The target is dTMP kinase from Actinomycetes.

Target sequence: MIIKIDGVDGCGKTTLCAALAEALRHTGRTVATISEYSSPAVPSIDSNTLTPLPSLRIREFALDPTLDCDDIERQLLLHFLSRRRNRVEIPYLHGRHDVVVVDRSSLSNYAYAHALDVTLSALSAIAATDPPEADHIFWIDTPIPTCLQRLMHRSPDAVEKKGSAYLNRVRDNFATCAAINPAVHTLDGAAPVPELIDHILSIVTAPTTYT

Starting binder: PPRSLAGVNPRIRRELEQASDDSIDRVVEAILDRVRGKPDSPARVQEALEAALDPDIASEVLDRVDSPSDLVVLLLIVFEASVENEARRIVEAA

Predicted complex (target, then binder):
């Protein structure tokens, strides 16, 4: 089973991913996690590395806070990492664990790019043959003032560069996806973590079909 | 009349199936430097493509890369070929 958790920066994704993985392990399931900033250990043909050099270059450029790159370039690099995650990292872990819990989803790629007026139609044409992304996608809808408060303590420079107007646009794009896509489940980001875990467990342990 | 990179994508991907990760990395790095407008980056993109691809295919690619948008599409094609090579290796190793 593949579960993805998504939301605006500072919404509490990292905490919820960790808590969900622990809760699922207590049910007797094996669980792997894929965090936003780490790659899982995946064997490489070069045996000396777990991630091929092309993927490392894309990651270094996309995540370097000192890199003064175009917003279009950064969003495209993040899409490339998302595609590798879906085609390599997730299938590798899913073959070895009962559950894979993934930090972020394709909702992030849409929400952040569209908030910058970036159209990624070329990526959509390439992705048309991709398998389904996940069994369940959860959007954590945390109030933007709360997200900003958390970001000011963690990453003040990121808040200064983008500001509240950008994060509100990103949140609105997540809301659009959740309104039109029944596979996306909305979580109240103001709720206590134990309540969010109970909500997720009620969905992911329910029968998806009667077969 | 100009042709898009989409018309040569299957040929580029077929050539890159046999390419080393190091040669693909040099293409990716050269394209990123070219997008950033670094000095000598056009020549480095040409050299990297000629090392990774058949000379005739490399020439066709270079003739179709004129704008920043063309560089982004080329980067997508090259990186996706790397992902396909990695995905194939993982399936074969299992």
């Amino acid at each position: 089973m593949i579960i993805k958790i998504d939301g605006v920066d500072g919404c509490g994704k990292t905490t919820l991913c960790a808590a969900l993985a622990e809760a699922l392990r207590h049910t007797g399931r094996t669980v792997a996690t894929i965090s936003e900033y780490s790659s899982p250990a995946v064997p490489s043909i070069d045996s000396n590395t777990l991630t091929p050099l092309p993927s490392l270059r894309i990651r270094e450029f996309a995540l370097d806070p000192t890199l003064d790159c175009d917003d279009i370039e950064r969003q495209l690099l993040l899409h490339f990492l998302s595609r590798r995650r879906n085609r390599v990292e997730i299938p590798y872990l899913h073959g070895r664990h009962d559950v894979v819990v993934v930090d972020r989803s394709s909702l992030s790629n849409y929400a952040y790019a569209h908030a910058l007026d970036v159209t990624l139609s070329a990526l959509s044409a390439i992705a048309a043959t991709d398998p389904p992304e996940a069994d369940h996608i959860f959007w954590i809808d945390t109030p933007i003032p709360t997200c900003l408060q958390r970001l000011m303590h963690r990453s003040p420079d990121a808040v200064e560069k983008k500001g509240s107007a950008y994060l509100n646009r990103v949140r609105d794009n997540f809301a659009t996806c959740a309104a039109i896509n029944p596979a996306v489940h909305t979580l109240d980001g103001a709720a206590p973590v134990p309540e969010l875990i109970d909500h997720i467990l009620s969905i992911v342990t329910a029968p998806t079909t009667y077969t | 009349p100009p042709r898009s990179l989409a018309g040569v994508n299957p040929r580029i991907r077929r050539e890159l199936e046999q390419a080393s990760d190091d040669s693909i990395d040099r293409v990716v790095e050269a394209i990123l430097d070219r997008v950033r407008g670094k000095p000598d980056s056009p020549a480095r993109v040409q050299e990297a493509l000629e090392a990774a691809l058949d000379p005739d295919i490399a020439s066709e690619v270079l003739d179709r890369v004129d704008s920043p948008s063309d560089l982004v599409v080329l980067l997508l094609i090259v990186f996706e070929a790397s992902v396909e090579n990695e995905a194939r290796r993982i399936v074969e190793a299992a």

Every structure and outcome here comes from computed predictions, not from measurement.

Mutant 1 carries L32→M and L75→Q. Compared with the starting binder, the first incumbent, it shows a large loss of predicted affinity. Binder L32 rests against target F61 and L77, and binder L75 against target I58 and F80. The mutant cannot be placed reliably. Burying a polar glutamine in this hydrophobic patch is a plausible cost, though the methionine may contribute.

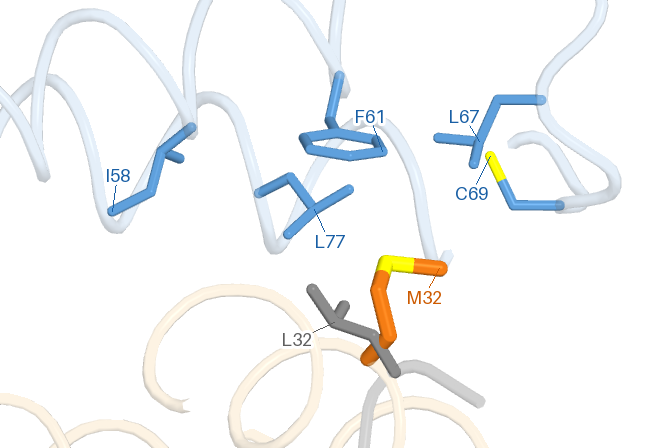
L32→M near target I58, F61 and L77, with the old side chain gray, the new one orange and target residues blue. The close-ups each come from a single predicted structure, whose polar contacts are dashed; a bond that most other predictions lack is treated as absent in the text.

Mutant 2 combines V72→Y, E86→Q and I90→P. The predicted effect on target engagement is a steep reduction. In the incumbent, V72 touches target L76, E86 forms a salt bridge with target R84, and I90 meets target V42, V88 and Y92. No dependable pose emerges. Glutamine removes the bridging charge, proline probably disrupts the helix, and tyrosine may crowd its site.

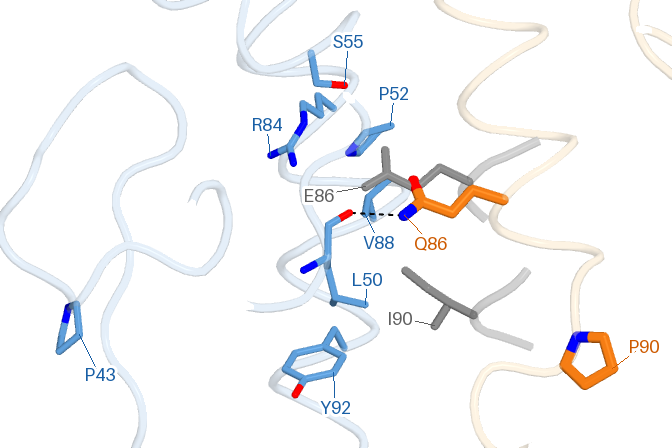
E86→Q and I90→P beside target P52, R84, V88 and Y92.

Mutant 3 has E80→K, E86→M and I90→T. Predicted affinity drops sharply. Binder E80 normally pairs with target R83 and R87, so lysine would bring like charges together, while methionine forfeits the bridge to target R84. Threonine offers less nonpolar surface than isoleucine. These are inferences, since the mutant's placement is uncertain.

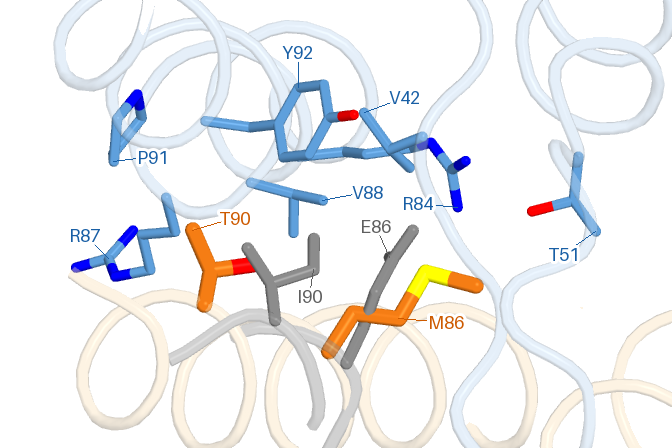
E86→M and I90→T with target V42, R84, V88 and Y92.

Mutant 4 introduces E80→A, R89→N and I90→A. Judged against the incumbent, its modelled hold is far looser. Its contacts are unresolved, but the alanines would give up the salt bridges of binder E80 and much of the packing of binder I90. Asparagine may also fall short of target I45, which binder R89 reaches.

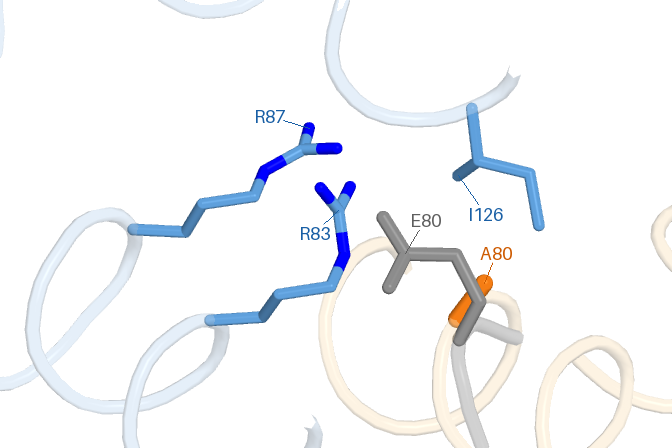
E80→A, laid onto the earlier design's pose, near target R83, R87 and I126.

For mutant 5, with R36→N, F79→N and E86→V, the model expects binding to fall a long way. Binder R36 only grazes target F61 and L67, whereas binder F79 nests among target P54, S55, I58, F80 and R84. There is no trustworthy new pose to inspect. Removing the ring from that pocket, along with the charge facing target R84, probably matters most.

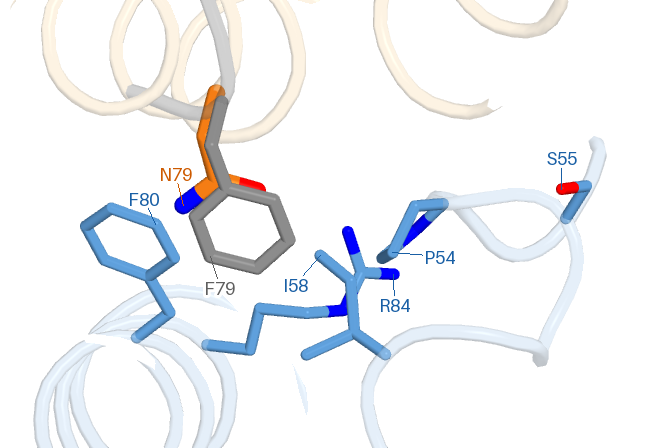
F79→N among target P54, S55, I58, F80 and R84.

Mutant 6 pairs L75→I with E86→F. Relative to the incumbent, it shows a large predicted loss of affinity. The model finds no convincing way to seat it. Isoleucine stays hydrophobic but presents a different shape to target I58 and F80, and phenylalanine cannot replace the salt bridge to target R84.

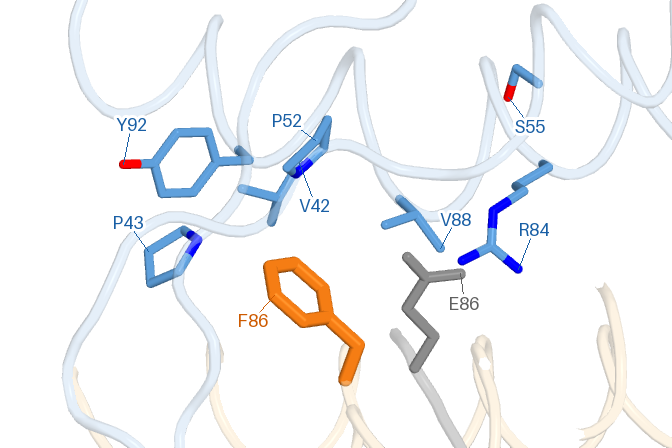
E86→F near target P52, R84, V88 and Y92.

Mutant 7 carries D25→E and L75→M. Modelled target engagement is reduced relative to the incumbent. Binder E25 keeps the salt bridge to target R57 and leans on that residue instead of target L53 and P54. Binder M75 trades target I58 and F80 for target L76. Elsewhere, binder F79 loses target S55, and binder E80 its bridge to target R87. The longer side chains seem to fit less snugly.

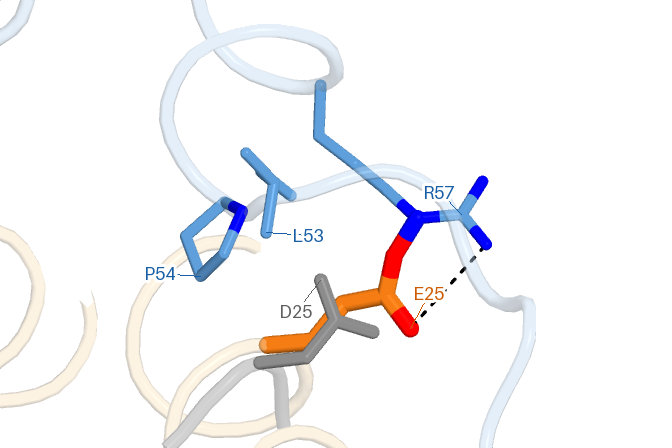
D25→E beside target L53, P54 and R57.

Mutant 8 has E86→R and R89→M. Its predicted affinity goes far down, and the starting binder remains the incumbent. Arginine replaces the acidic partner of target R84, probably turning attraction into repulsion. Without a reliable pose, it is unknown whether binder M89 keeps the contact with target I45.

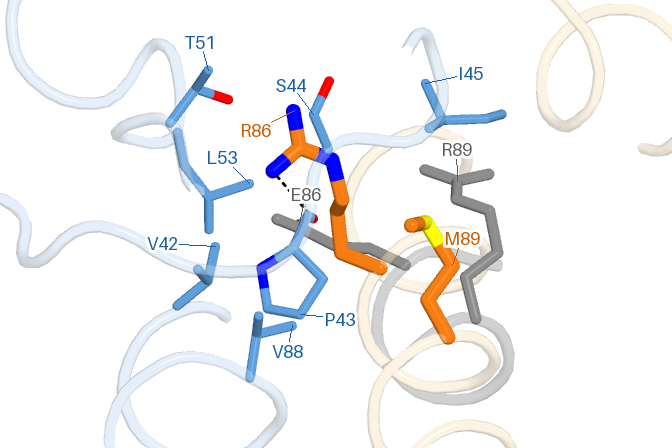
E86→R and R89→M near target V42, I45 and V88.

Mutant 9 combines E29→D, V73→Y and S82→Y. Its predicted hold is firmer than the incumbent's, and all three mutations carry forward. Binder D29 retains the salt bridge to target R57 and now also lies against it. Binder Y82 touches target P54, as serine does, but an aromatic face may cover proline better. Binder position 73 has no consistent contact either way. Binder L75 gains target L77, while binder D25 loses target L53. No single mutation can take the credit.

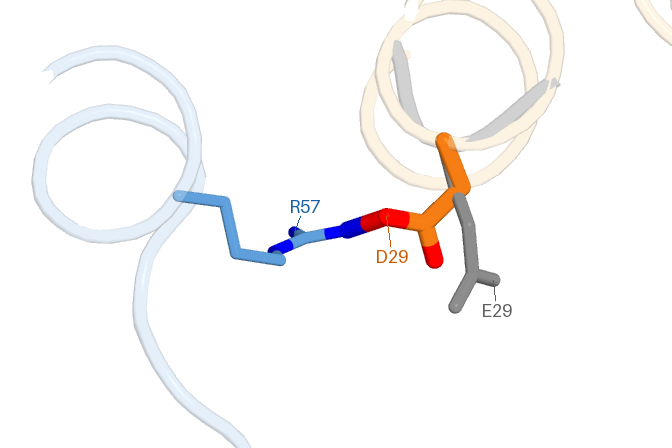
E29→D beside target R57, with the old binder laid onto the new pose.

For mutant 10, with S69→T and V83→D, binding is expected to fall steeply. In the incumbent, S69 hydrogen-bonds to target E73 and V83 lies along target R84. Aspartate might seem suited to an arginine neighbour, but no credible complex results. That spot may need nonpolar packing, or threonine may disturb the hydrogen bond.

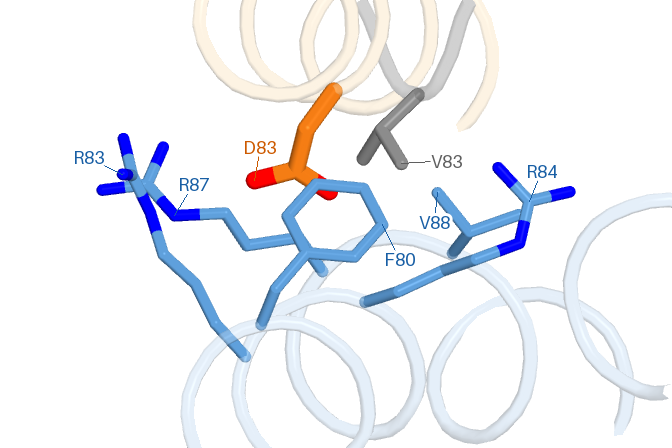
V83→D among target F80, R83, R84, R87 and V88.

Mutant 11 introduces L76→V and E86→D. Against the incumbent, it shows a large loss of computed affinity. Binder L76 touches target L76, L77 and F80; valine keeps only the first and picks up target I126. Binder D86 still bridges to target R84 and touches target V88. However, the pose shifts, breaking the links from binder D25 to target R57 and binder S69 to target E73. Shorter side chains may pull the interface out of register.

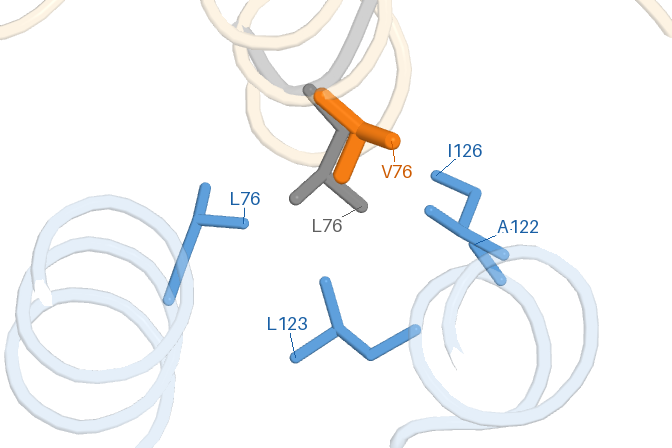
L76→V near target L76, L123 and I126, with the old binder laid onto the new pose.

Mutant 12 pairs D25→A with L76→I. Predicted target engagement improves, making this the incumbent. Binder A25 gives up the salt bridge to target R57 and settles against target T51 and P54. Binder D33 now pairs with that arginine, and binder D22 touches target T49 and hydrogen-bonds to target T51. Binder I76 keeps leucine's partners. Alanine may let its helix seat better, although the two mutations are not separated.

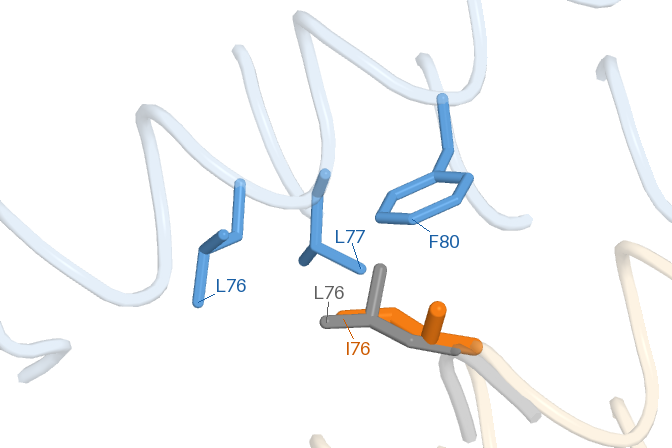
L76→I against target L76, L77 and F80.

Mutant 13 makes two reversions, I76→L and Y82→S. Predicted affinity goes down sharply. Leucine meets the same target residues as isoleucine, but serine scarcely reaches target P54. Binder L32 also loses target I58, and binder V72 loses target L77. This fits a useful role for the tyrosine ring, though side-chain shape at binder position 76 may matter too.

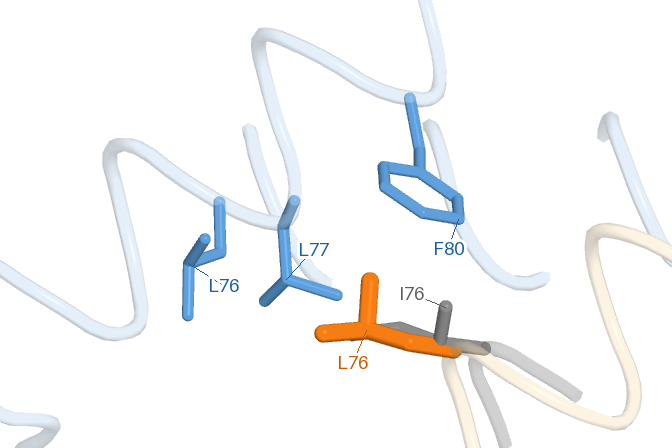
I76→L against target L76, L77 and F80.

Mutant 14 carries F79→H and I90→L. Its modelled hold is about as firm as that of the incumbent, which stays. Histidine keeps a ring against target S55, I58 and R84 and adds a hydrogen bond to that serine, perhaps offsetting lost contact with target P54, F80 and L81. Binder L90 retains target V88 and Y92 but misses V42.

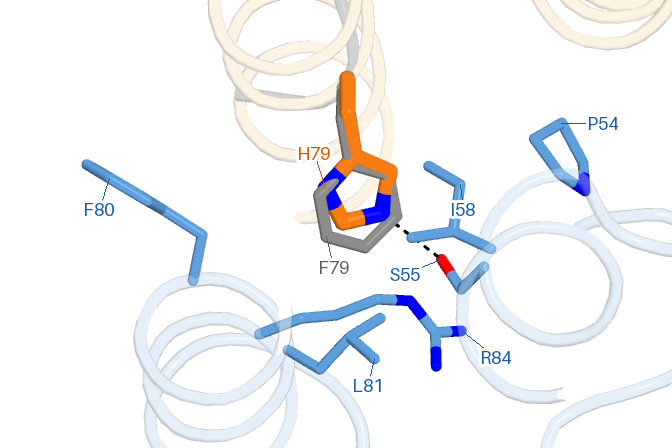
F79→H among target P54, S55, I58, F80, L81 and R84.

For mutant 15, with V72→R and I76→L, the model expects binding to fall, and neither mutation is kept. Binder R72 gains a salt bridge to target E73 but loses valine's contact with target L77. Binder L76 retains only target F80, and binder L75 also leaves target L77. The new charge pair apparently fails to repay the lost hydrophobic packing.

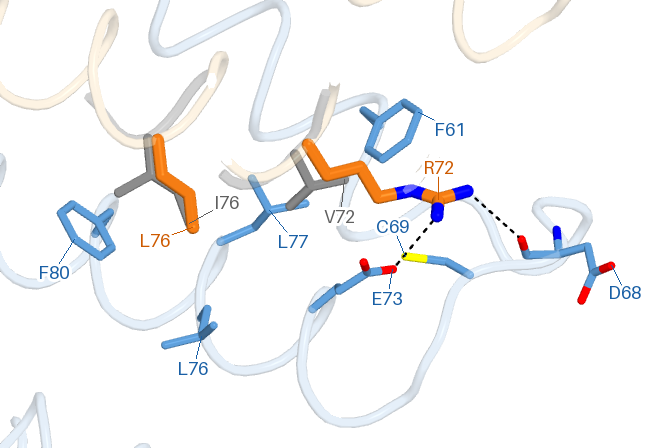
V72→R and I76→L near target E73, L76, L77 and F80.

The best design is mutant 12, which differs from the start by D25→A, E29→D, V73→Y, L76→I and S82→Y and is predicted to bind far better.

Final binder: PPRSLAGVNPRIRRELEQASDDSIARVVDAILDRVRGKPDSPARVQEALEAALDPDIASEVLDRVDSPSDLVYLLIIVFEAYVENEARRIVEAA

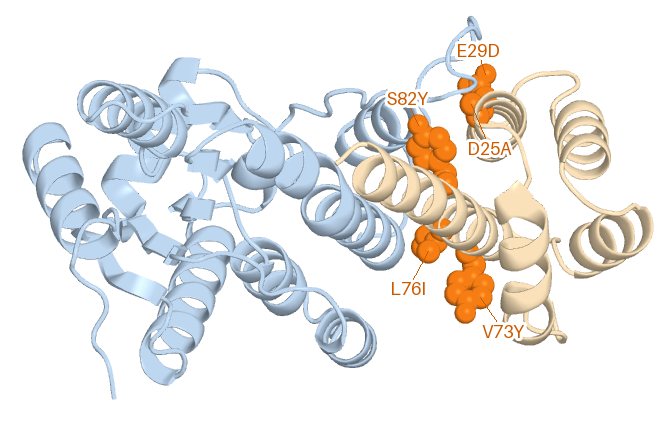
The final complex, with the target pale blue, the binder pale orange and side chains that differ from the start as orange spheres.

The predictions favor two binder helices laying nonpolar side chains over target P54, I58, F61, L77 and F80. Binder V28, L32, V72, L75, I76 and F79 supply this core, with histidine tolerated at 79 alongside leucine at 90. Near target P54, the favored binder has a small residue at 25 and an aromatic one at 82, though neither is tested alone. Binder position 90 suits a sizeable aliphatic side chain against target V88 and Y92.

Around that core, the predictions favor acids facing the target's arginines: binder D29 and D33 for target R57, and binder E80, E84 and E86 for target R83, R87 and R84 respectively. Every mutant that replaces binder E86 fares far worse, even with aspartate, although each carries other mutations. The predictions argue against removing or reversing the charges at binder 80 and 86, putting polar amides at 75 or 79, and trading hydrophobic contact for a salt bridge.